# Mutating a minibinder against a DUF4844 domain protein

The target was a DUF4844 domain-containing protein from a Bacteroidales bacterium.

Target sequence: MTPEELGTKMGDIAAQAFNFLYDNLVKSPKITANLKKKVKLEREKTFAQLIPLIKQYRTFGEEDATEIRRIMALQYLEGMNGSETEIYELNSVVGTIFEGDDKDFMMDTVSLFMILEFLDEHDDEDSQTLYKHVGLL

Starting binder sequence: SKSEKLKKKLFAIVELQKSAFEYFHEYLDENSDEDDEERERRRERRLESLDDMGEIALEAIEERKEKEQ

Backbone model:
């Protein structure tokens, strides 16, 4: 895959994950067991597609890696449905995700919000915990 | 303009990502014996990483704008 093709594909997957979260978390006033199951399935689907692509990304030199990151970020922003205001609406409910003390649901949602942070490997505890959760480690 | 709309969306996304990270980070704090200084440094490193990715996106928006002129 070229840097452009790889960045575009990862960006599209990231945008689909964001759109899923927006559609399901903002519209749903209540964190139900069914919603948690849907989010878990979406995280599994998303990272099943992303993990091979992330591994491929990590084989590129820094010049190509920089280009891939730029392409992915732009594709992500363009593929997100909604306006600035709608993203702030999602931000206003993100706290309710963690009020329930549900670790797996929290890690599923955080992973889907922070996909671009999975590209480069970080050795801190926050990152390593998420990597293990999504199957990247 | 289209470029300005993307920049506003970018800022909103970075804010959302920081919010989500802060909640997750606080959860891990409850389950760690890491000292306060190490934890704060780790937190700041992650927030910097989110800002760095935001800067990459901003540069991509500006580059696209220049090509369209």
């Amino acid at each position: 895959m070229t840097p452009e093709e790889l960045g575009t594909k990862m960006g599209d997957i990231a945008a689909q994950a964001f759109n899923f979260l927006y559609d399901n978390l903002v519209k749903s006033p209540k964190i139900t067991a069914n919603l948690k199951k849907k989010v878990k399935l979406e995280r599994e689907k998303t990272f099943a597609q992303l993990i091979p692509l992330i591994k491929q990304y990590r084989t590129f030199g820094e010049e190509d890696a920089t280009e891939i990151r730029r392409i992915m970020a732009l594709q992500y922003l363009e593929g997100m449905n909604g306006s600035e205001t709608e993203i702030y609406e999602l931000n206003s409910v993100v706290g309710t995700i963690f009020e329930g003390d549900d670790k797996d649901f929290m890690m599923d949602t955080v992973s889907l919000f922070m996909i671009l942070e999975f590209l480069d490997e970080h050795d801190d505890e926050d990152s390593q915990t998420l990597y293990k959760h999504v199957g990247l480690l | 303009s289209k470029s300005e709309k993307l920049k506003k969306k970018l800022f909103a996304i970075v804010e959302l990502q920081k919010s989500a990270f802060e909640y997750f980070h606080e959860y891990l704090d409850e389950n760690s014996d890491e000292d306060d200084e190490e934890r704060e440094r780790r937190r700041e490193r992650r927030l910097e990483s989110l800002d760095d990715m935001g800067e990459i996106a901003l540069e991509a928006i500006e580059e696209r704008k220049e090509k369209e002129q």

All structures were computed, and every effect on binding described here was predicted rather than measured.

## Round 1: I13L and R46M

Ile13, in the binder's first helix, touched the target's Phe18, Tyr76 and Met80. Arg46, in the second helix, paired with target Glu117, lay against Asp124 and hydrogen-bonded to Ser127.

With I13L and R46M together, the modelled interface improved, and this design became the template, the running best on which further mutations were made. Leu13 kept Tyr76 and Met80 but left Phe18, while Met46 traded the polar contacts for packing against target Met114. A flexible nonpolar chain may have suited that methionine, although either mutation could have supplied the gain.

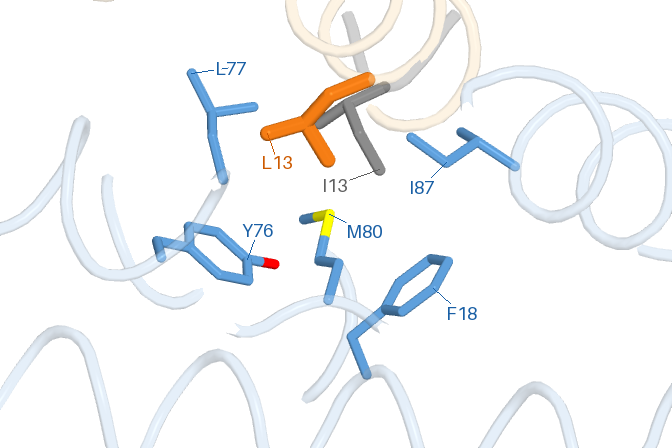
I13L is shown with the old side chain in gray, the new one in orange, and target residues including Phe18, Tyr76 and Met80 in blue. These views use one predicted model apiece and draw its polar contacts as dashes; only those that persist from model to model count as bonds in the text.

## Round 2: E15Q and F21H

Both mutations fell in the first helix, where Glu15 only grazed the target's Asn91 and Phe21 rested on its Met114 and Asp126.

The modelled interface deteriorated, and the pair was dropped. Gln15 remained peripheral, while His21 kept Met114 but lost Asp126. Binder Leu50 also left Met114, and binder Tyr27 lost its hydrogen bond to target Asp101. The smaller, more polar histidine probably covered the methionine less well than phenylalanine had.

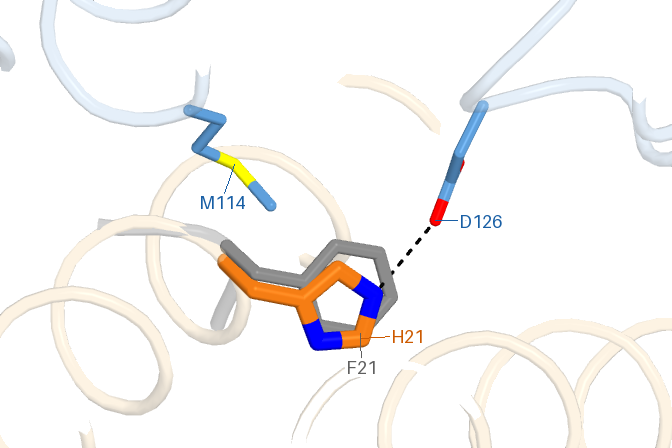
F21H is shown with target Met114 and Asp126.

## Round 3: R42K and S49R

In the binder's second helix, Arg42 lay along target Asp124, Glu125 and Asp126, forming a salt bridge with the last. Ser49 hydrogen-bonded to target Glu117.

This pair left the modelled interface essentially unchanged, so the template stayed. Arg49 formed salt bridges with Glu117 and Asp124, touched target His122 and hydrogen-bonded to Ser127. Lys42 had only a salt bridge to Glu125. Gains at one position may have offset losses at the other.

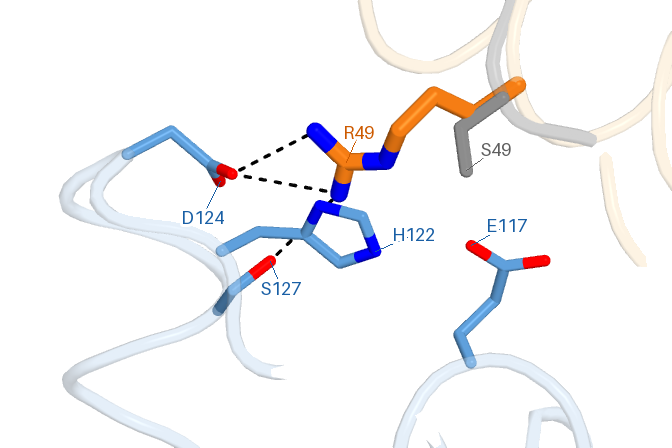
S49R is shown with target Glu117, His122, Asp124 and Ser127.

## Round 4: A12L and L50Y

Binder Ala12 sat against the target helix bearing Glu84, Ile87 and Tyr88. Leu50, in the binder's second helix, touched target Met114 and Glu117.

The modelled interface deteriorated sharply, and neither mutation was kept. Tyr50 retained the same partners, but Leu12 lost Tyr88. Nearby, binder Lys9 lost its packing on target Leu77 and Ser83, and binder Leu16 left Ile87. This suggested that extra bulk at position 12 disturbed the seating of the first helix, though the larger Tyr50 could have contributed.

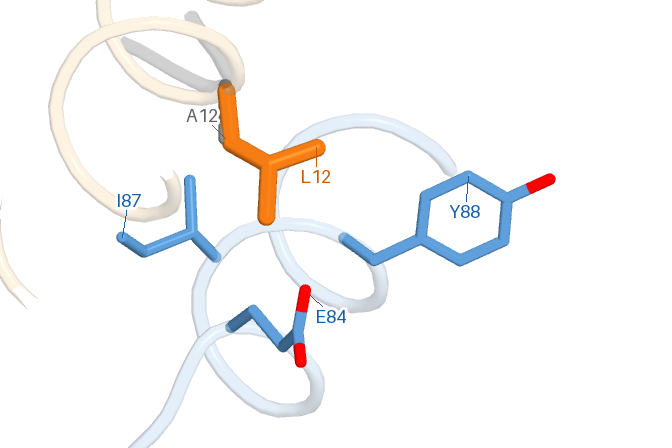
A12L is shown with target Glu84, Ile87 and Tyr88.

## Round 5: L16E and Y27F

Midway along the first helix, Leu16 contacted the target's Ile87, Leu90, Asn91 and Phe113. Farther along, Tyr27 touched target Met106 and hydrogen-bonded to Asp101.

The result was a deterioration of the modelled interface, and the template stood. Glu16 touched Ile87 and target Tyr88 and hydrogen-bonded to Asn91, but gave up Leu90 and Phe113. Phe27, lacking the hydroxyl, lost Asp101 and lay against target Phe98, Lys103 and Met106. The likelier cost was a carboxylate in a largely nonpolar site, where one hydrogen bond would hardly repay the loss of surrounding water.

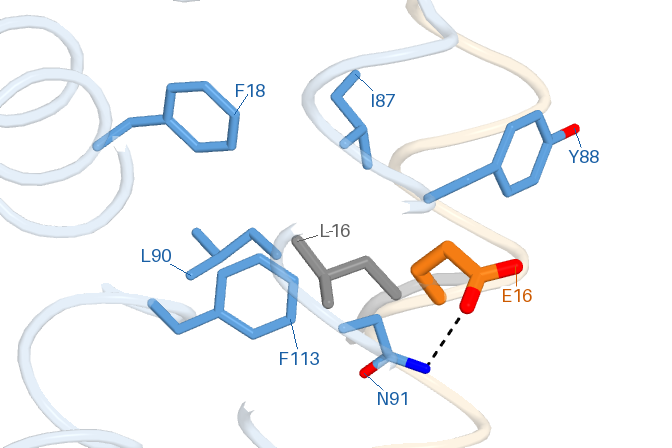
L16E is shown among target Phe18, Ile87, Tyr88, Leu90, Asn91 and Phe113.

## Round 6: F21H and Y23F

F21H returned, this time with Y23F. Binder Phe21 touched target Met114 and Asp126, and binder Tyr23 lay over Val94, Gly95 and Phe98.

A large deterioration of the modelled interface followed, and both were discarded. His21 again lost Asp126, with the same losses at binder Tyr27 and Leu50 as in round 2, strengthening the case against histidine. Phe23 kept the tyrosine's partners. The steeper decline hinted that the hydroxyl mattered, but the contacts did not show why.

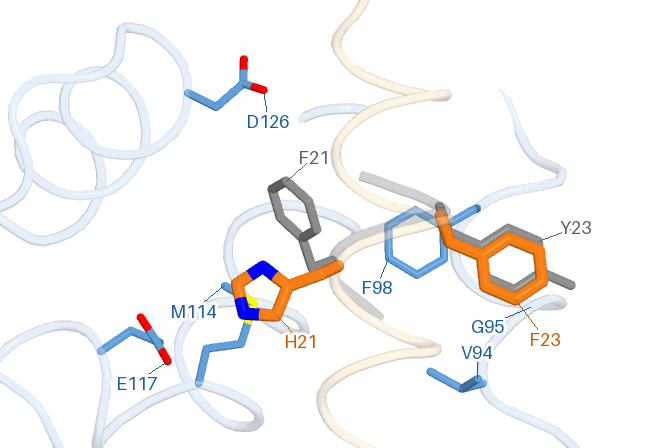
Y23F and F21H are shown with target Val94, Gly95, Phe98, Met114, Glu117 and Asp126.

## Round 7: S49R and I56E

In the second helix, Ser49 hydrogen-bonded to the target's Glu117, while Ile56 leaned on its Arg69 and Arg70.

The modelled interface improved, making this design the new template. Arg49 rebuilt the network seen in round 3, with target Glu117, His122, Asp124 and Ser127. Glu56 stayed against both arginines and added a salt bridge to Arg69. Each new charge thus faced an oppositely charged patch, a plausible source of the gain. Since S49R had brought no net benefit alongside R42K, either I56E mattered here or R42K had masked a benefit there.

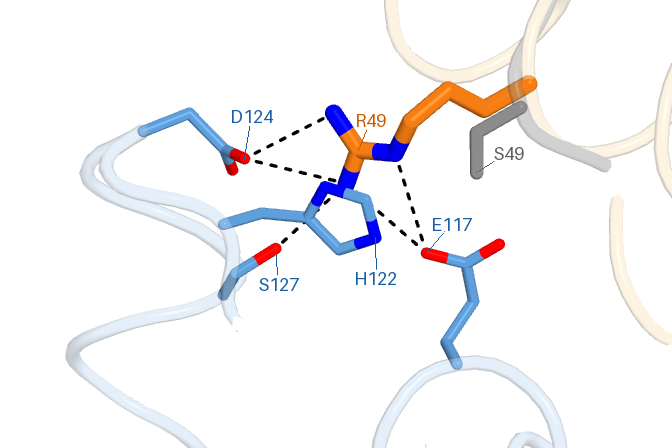
S49R is shown beside target Glu117, His122, Asp124 and Ser127.

## Round 8: K2S and M53F

Lys2, at the binder's amino-terminal end, barely reached target Glu78. Met53, in the second helix, touched target Leu116 and Glu117.

The modelled interface held level, and the template was retained. Ser2 made no lasting contact, while Phe53 kept Leu116 and exchanged Glu117 for target Ala73. The site apparently accepted either nonpolar side chain.

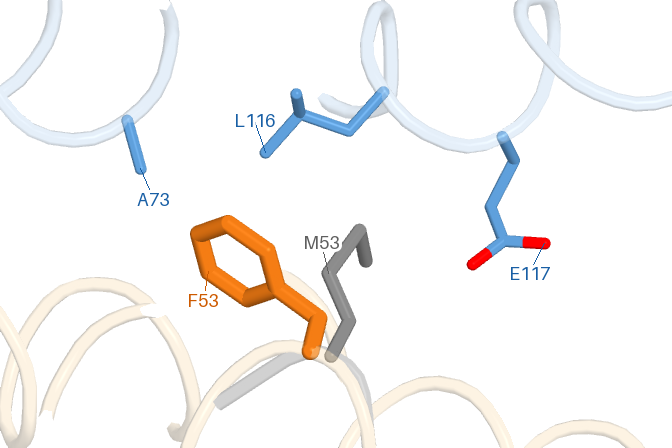
M53F is shown with target Ala73, Leu116 and Glu117.

## Round 9: L10V and L28V

Two leucines of the first helix were shortened. Leu10 had touched target Leu77, and Leu28 had touched Asp126 and Thr129.

No appreciable change appeared in the modelled interface, and the valines were not adopted. Val10 still reached Leu77, while Val28 kept Thr129 and exchanged Asp126 for target Glu125. Neither position seemed to need leucine's full length.

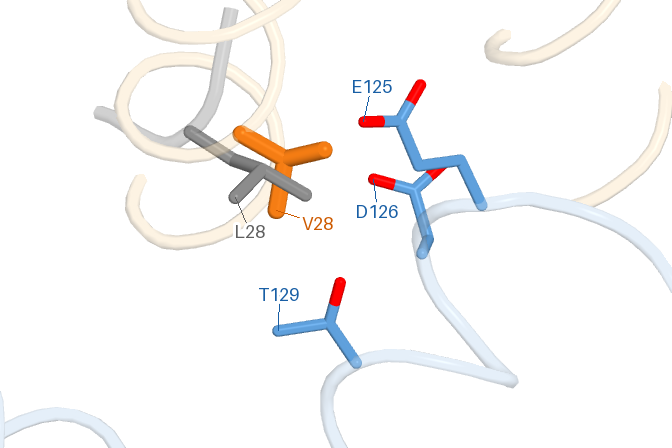
L28V is shown with target Glu125, Asp126 and Thr129.

## Round 10: Q17K and R49Q

Binder Gln17 brushed the target's Phe113, Met114 and Leu116. Binder Arg49 bridged Glu117 and Asp124 while contacting His122 and Ser127.

Here the modelled interface deteriorated, so the template remained. Lys17 touched Met114 and formed its own salt bridge to Glu117, whereas Gln49 only touched and hydrogen-bonded to His122. Binder Met46 lost Met114 and Glu117, and binder Ala20 lost Phe113. The lysine probably could not replace the arginine's network, and may also have unsettled nearby packing.

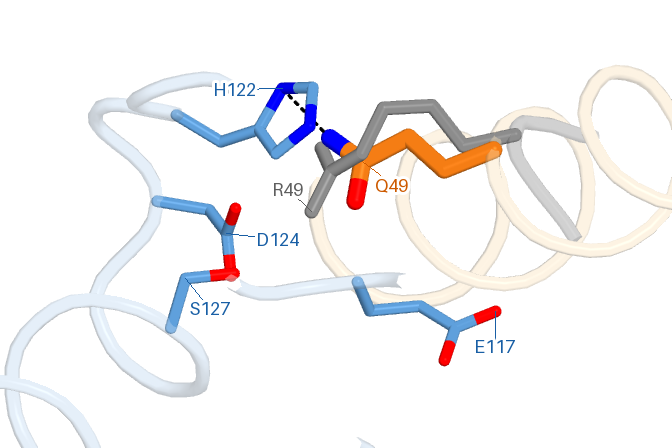
R49Q is shown with target Glu117, His122, Asp124 and Ser127.

## Round 11: L16I and R42A

Binder Leu16 now touched target Phe18 as well as Ile87, Leu90, Asn91 and Phe113. Binder Arg42 lay against Asp124 and formed salt bridges with Glu125 and Asp126.

The modelled interface neither improved nor deteriorated, and the pair was set aside. Ile16 lost Phe18 and Ile87 but retained Leu90, Asn91 and Phe113, suggesting that nonpolar character mattered more than exact shape. Ala42 scarcely reached Asp126, but binder Arg39 took over both salt bridges, which may have hidden the loss.

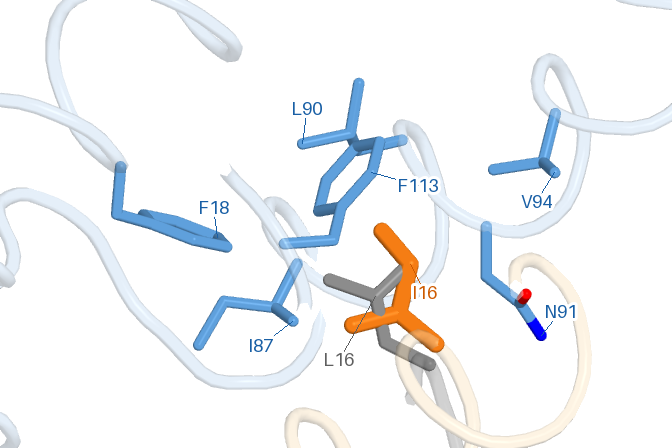
L16I is shown among target Phe18, Ile87, Leu90, Asn91, Val94 and Phe113.

## Round 12: K8N and R42H

Lys8, early in the first helix, touched target Glu84. Arg42, in the second, ran along the target's acidic stretch from Asp124 to Asp126.

The modelled interface was again about the same, and the template was kept. Asn8 still touched Glu84, while His42 contacted only Asp124. Binder Ser32 gained a hydrogen bond to target Glu125. Together with round 11, this suggested that the salt bridges of Arg42 were replaceable.

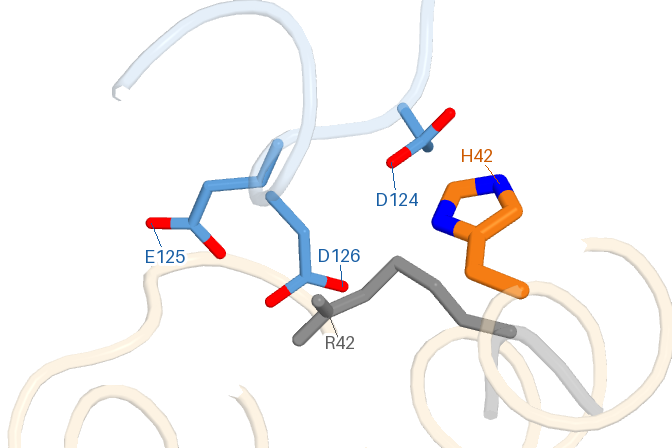
R42H is shown with target Asp124, Glu125 and Asp126.

## Round 13: A20K and R49Y

Ala20, in the first helix, sat against the target's Phe113. Arg49, in the second, paired with its Glu117 and Asp124 and reached His122 and Ser127.

These mutations made the modelled interface deteriorate and were not carried forward. Lys20 touched target Val94, Phe113 and Met114 and paired with Glu117. Tyr49 lay against Glu117 and His122 without salt bridges. Binder Phe21 lost Met114 and Asp126, and binder Phe24 lost Thr129. As in round 10, a lysine had arrived as Arg49 left, so crowding and the lost network were both plausible causes.

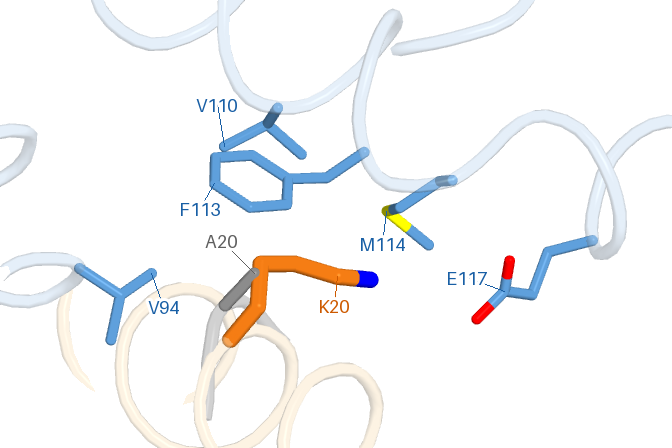
A20K is shown with target Val94, Val110, Phe113, Met114 and Glu117.

## Round 14: K9R and E66K

Binder Lys9 hydrogen-bonded to the target backbone at Leu77, Met80 and Gly82, where a helix gave way to a loop, and packed against Leu77, Ser83 and Ile87. Glu66, near the binder's carboxyl end, had no lasting target contact.

The modelled interface showed no real change, leaving the template in place. Arg9 preserved the backbone hydrogen bonds and lost only Ser83, and Lys66 stayed clear of the target. Either long, positive side chain seemed able to satisfy the backbone carbonyls.

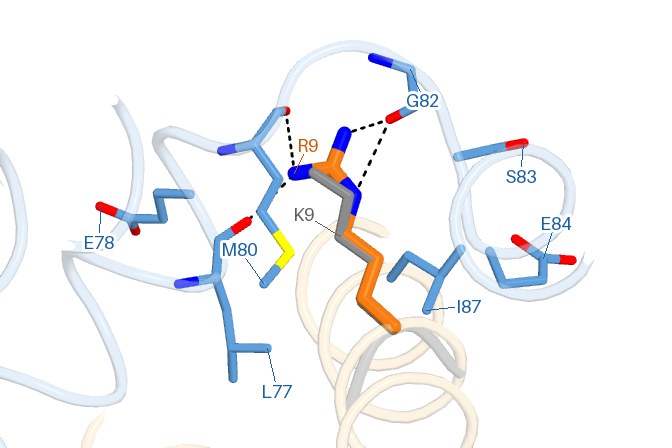
K9R is shown with target Leu77, Met80, Gly82, Ser83 and Ile87 and their neighbors.

## Round 15: E59G and E63V

Glu59 and Glu63, a turn apart on the binder's second helix, each formed a salt bridge with target Arg70.

Replacing both left the modelled interface much as it was, and the template stayed. Gly59 and Val63 hardly touched the arginine. The salt bridges had probably contributed little, as is common where water competes for the charges.

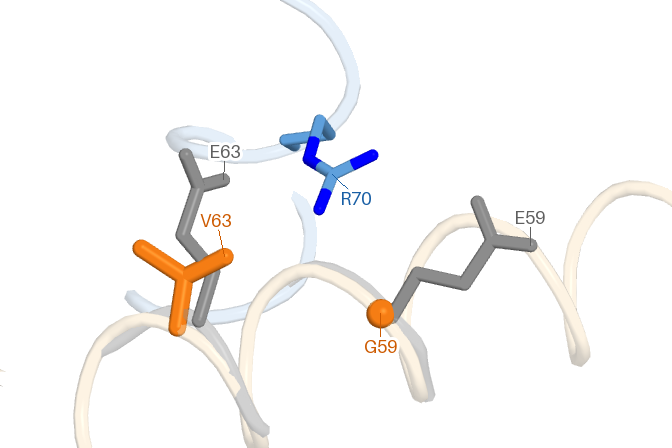
E59G and E63V are shown with target Arg70.

## Round 16: K8N and E15W

In the first helix, Lys8 touched the target's Glu84 and Glu15 grazed its Asn91.

The modelled interface remained comparable, and neither mutation was adopted. Asn8 kept Glu84, and Trp15 lay against target Tyr88. The added aromatic contact brought no evident benefit, perhaps because it was at the rim.

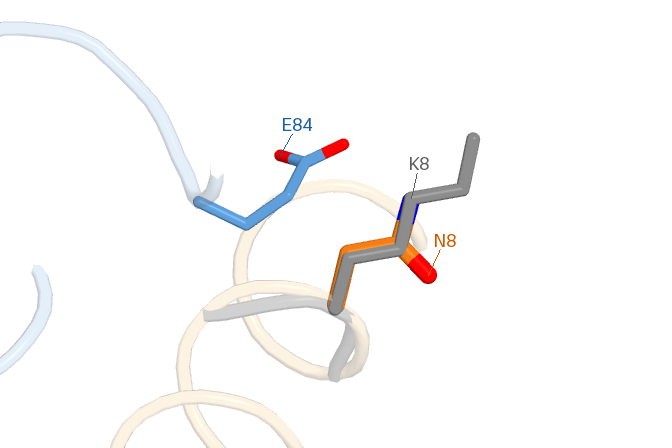
K8N is shown with target Glu84.

## The best design

The template from round 7 was the best overall. It carried I13L, R46M, S49R and I56E, and its modelled interface was confidently predicted and improved over the start.

Final binder sequence: SKSEKLKKKLFALVELQKSAFEYFHEYLDENSDEDDEERERRRERMLERLDDMGEEALEAIEERKEKEQ

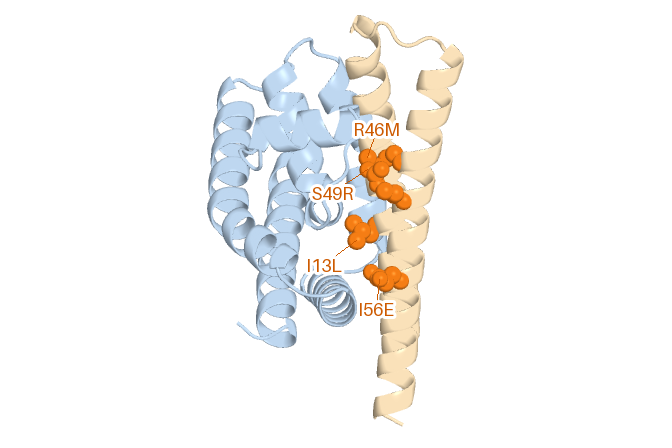
The whole final complex is shown with the target in pale blue, the binder in pale orange, and side chains that differ from the start as orange spheres.

## What the target wants from a binder

Because mutations came in pairs, preferences at single positions remained inferences. Along the binder's first helix, the predictions favored a long positive residue at 9 for the target's backbone, a small residue at 12, and aliphatic residues at 13, against target Tyr76 and Met80, and at 16, against Leu90 and Phe113. They also favored keeping Ala20, Phe21 on target Met114, and Tyr23 over Val94 and Phe98. Binder Phe24, never varied, packed broadly against target Met107, Val110 and Leu130.

On the second helix, they favored methionine at 46 and leucine at 50 beside target Met114, arginine at 49 between Glu117 and Asp124, a nonpolar residue at 53 against Leu116, and glutamate at 56 facing Arg69. Binder positions 8, 42, 59 and 63 tolerated the loss of their charges.

The predictions argued against added bulk at binder positions 12 and 50, a carboxylate at 16, histidine at 21, removing the hydroxyl at 23, and exchanging Arg49 for a neutral residue while adding lysine at 17 or 20. New salt bridges and hydrogen bonds were not enough when they came at the expense of nonpolar packing or an established polar network.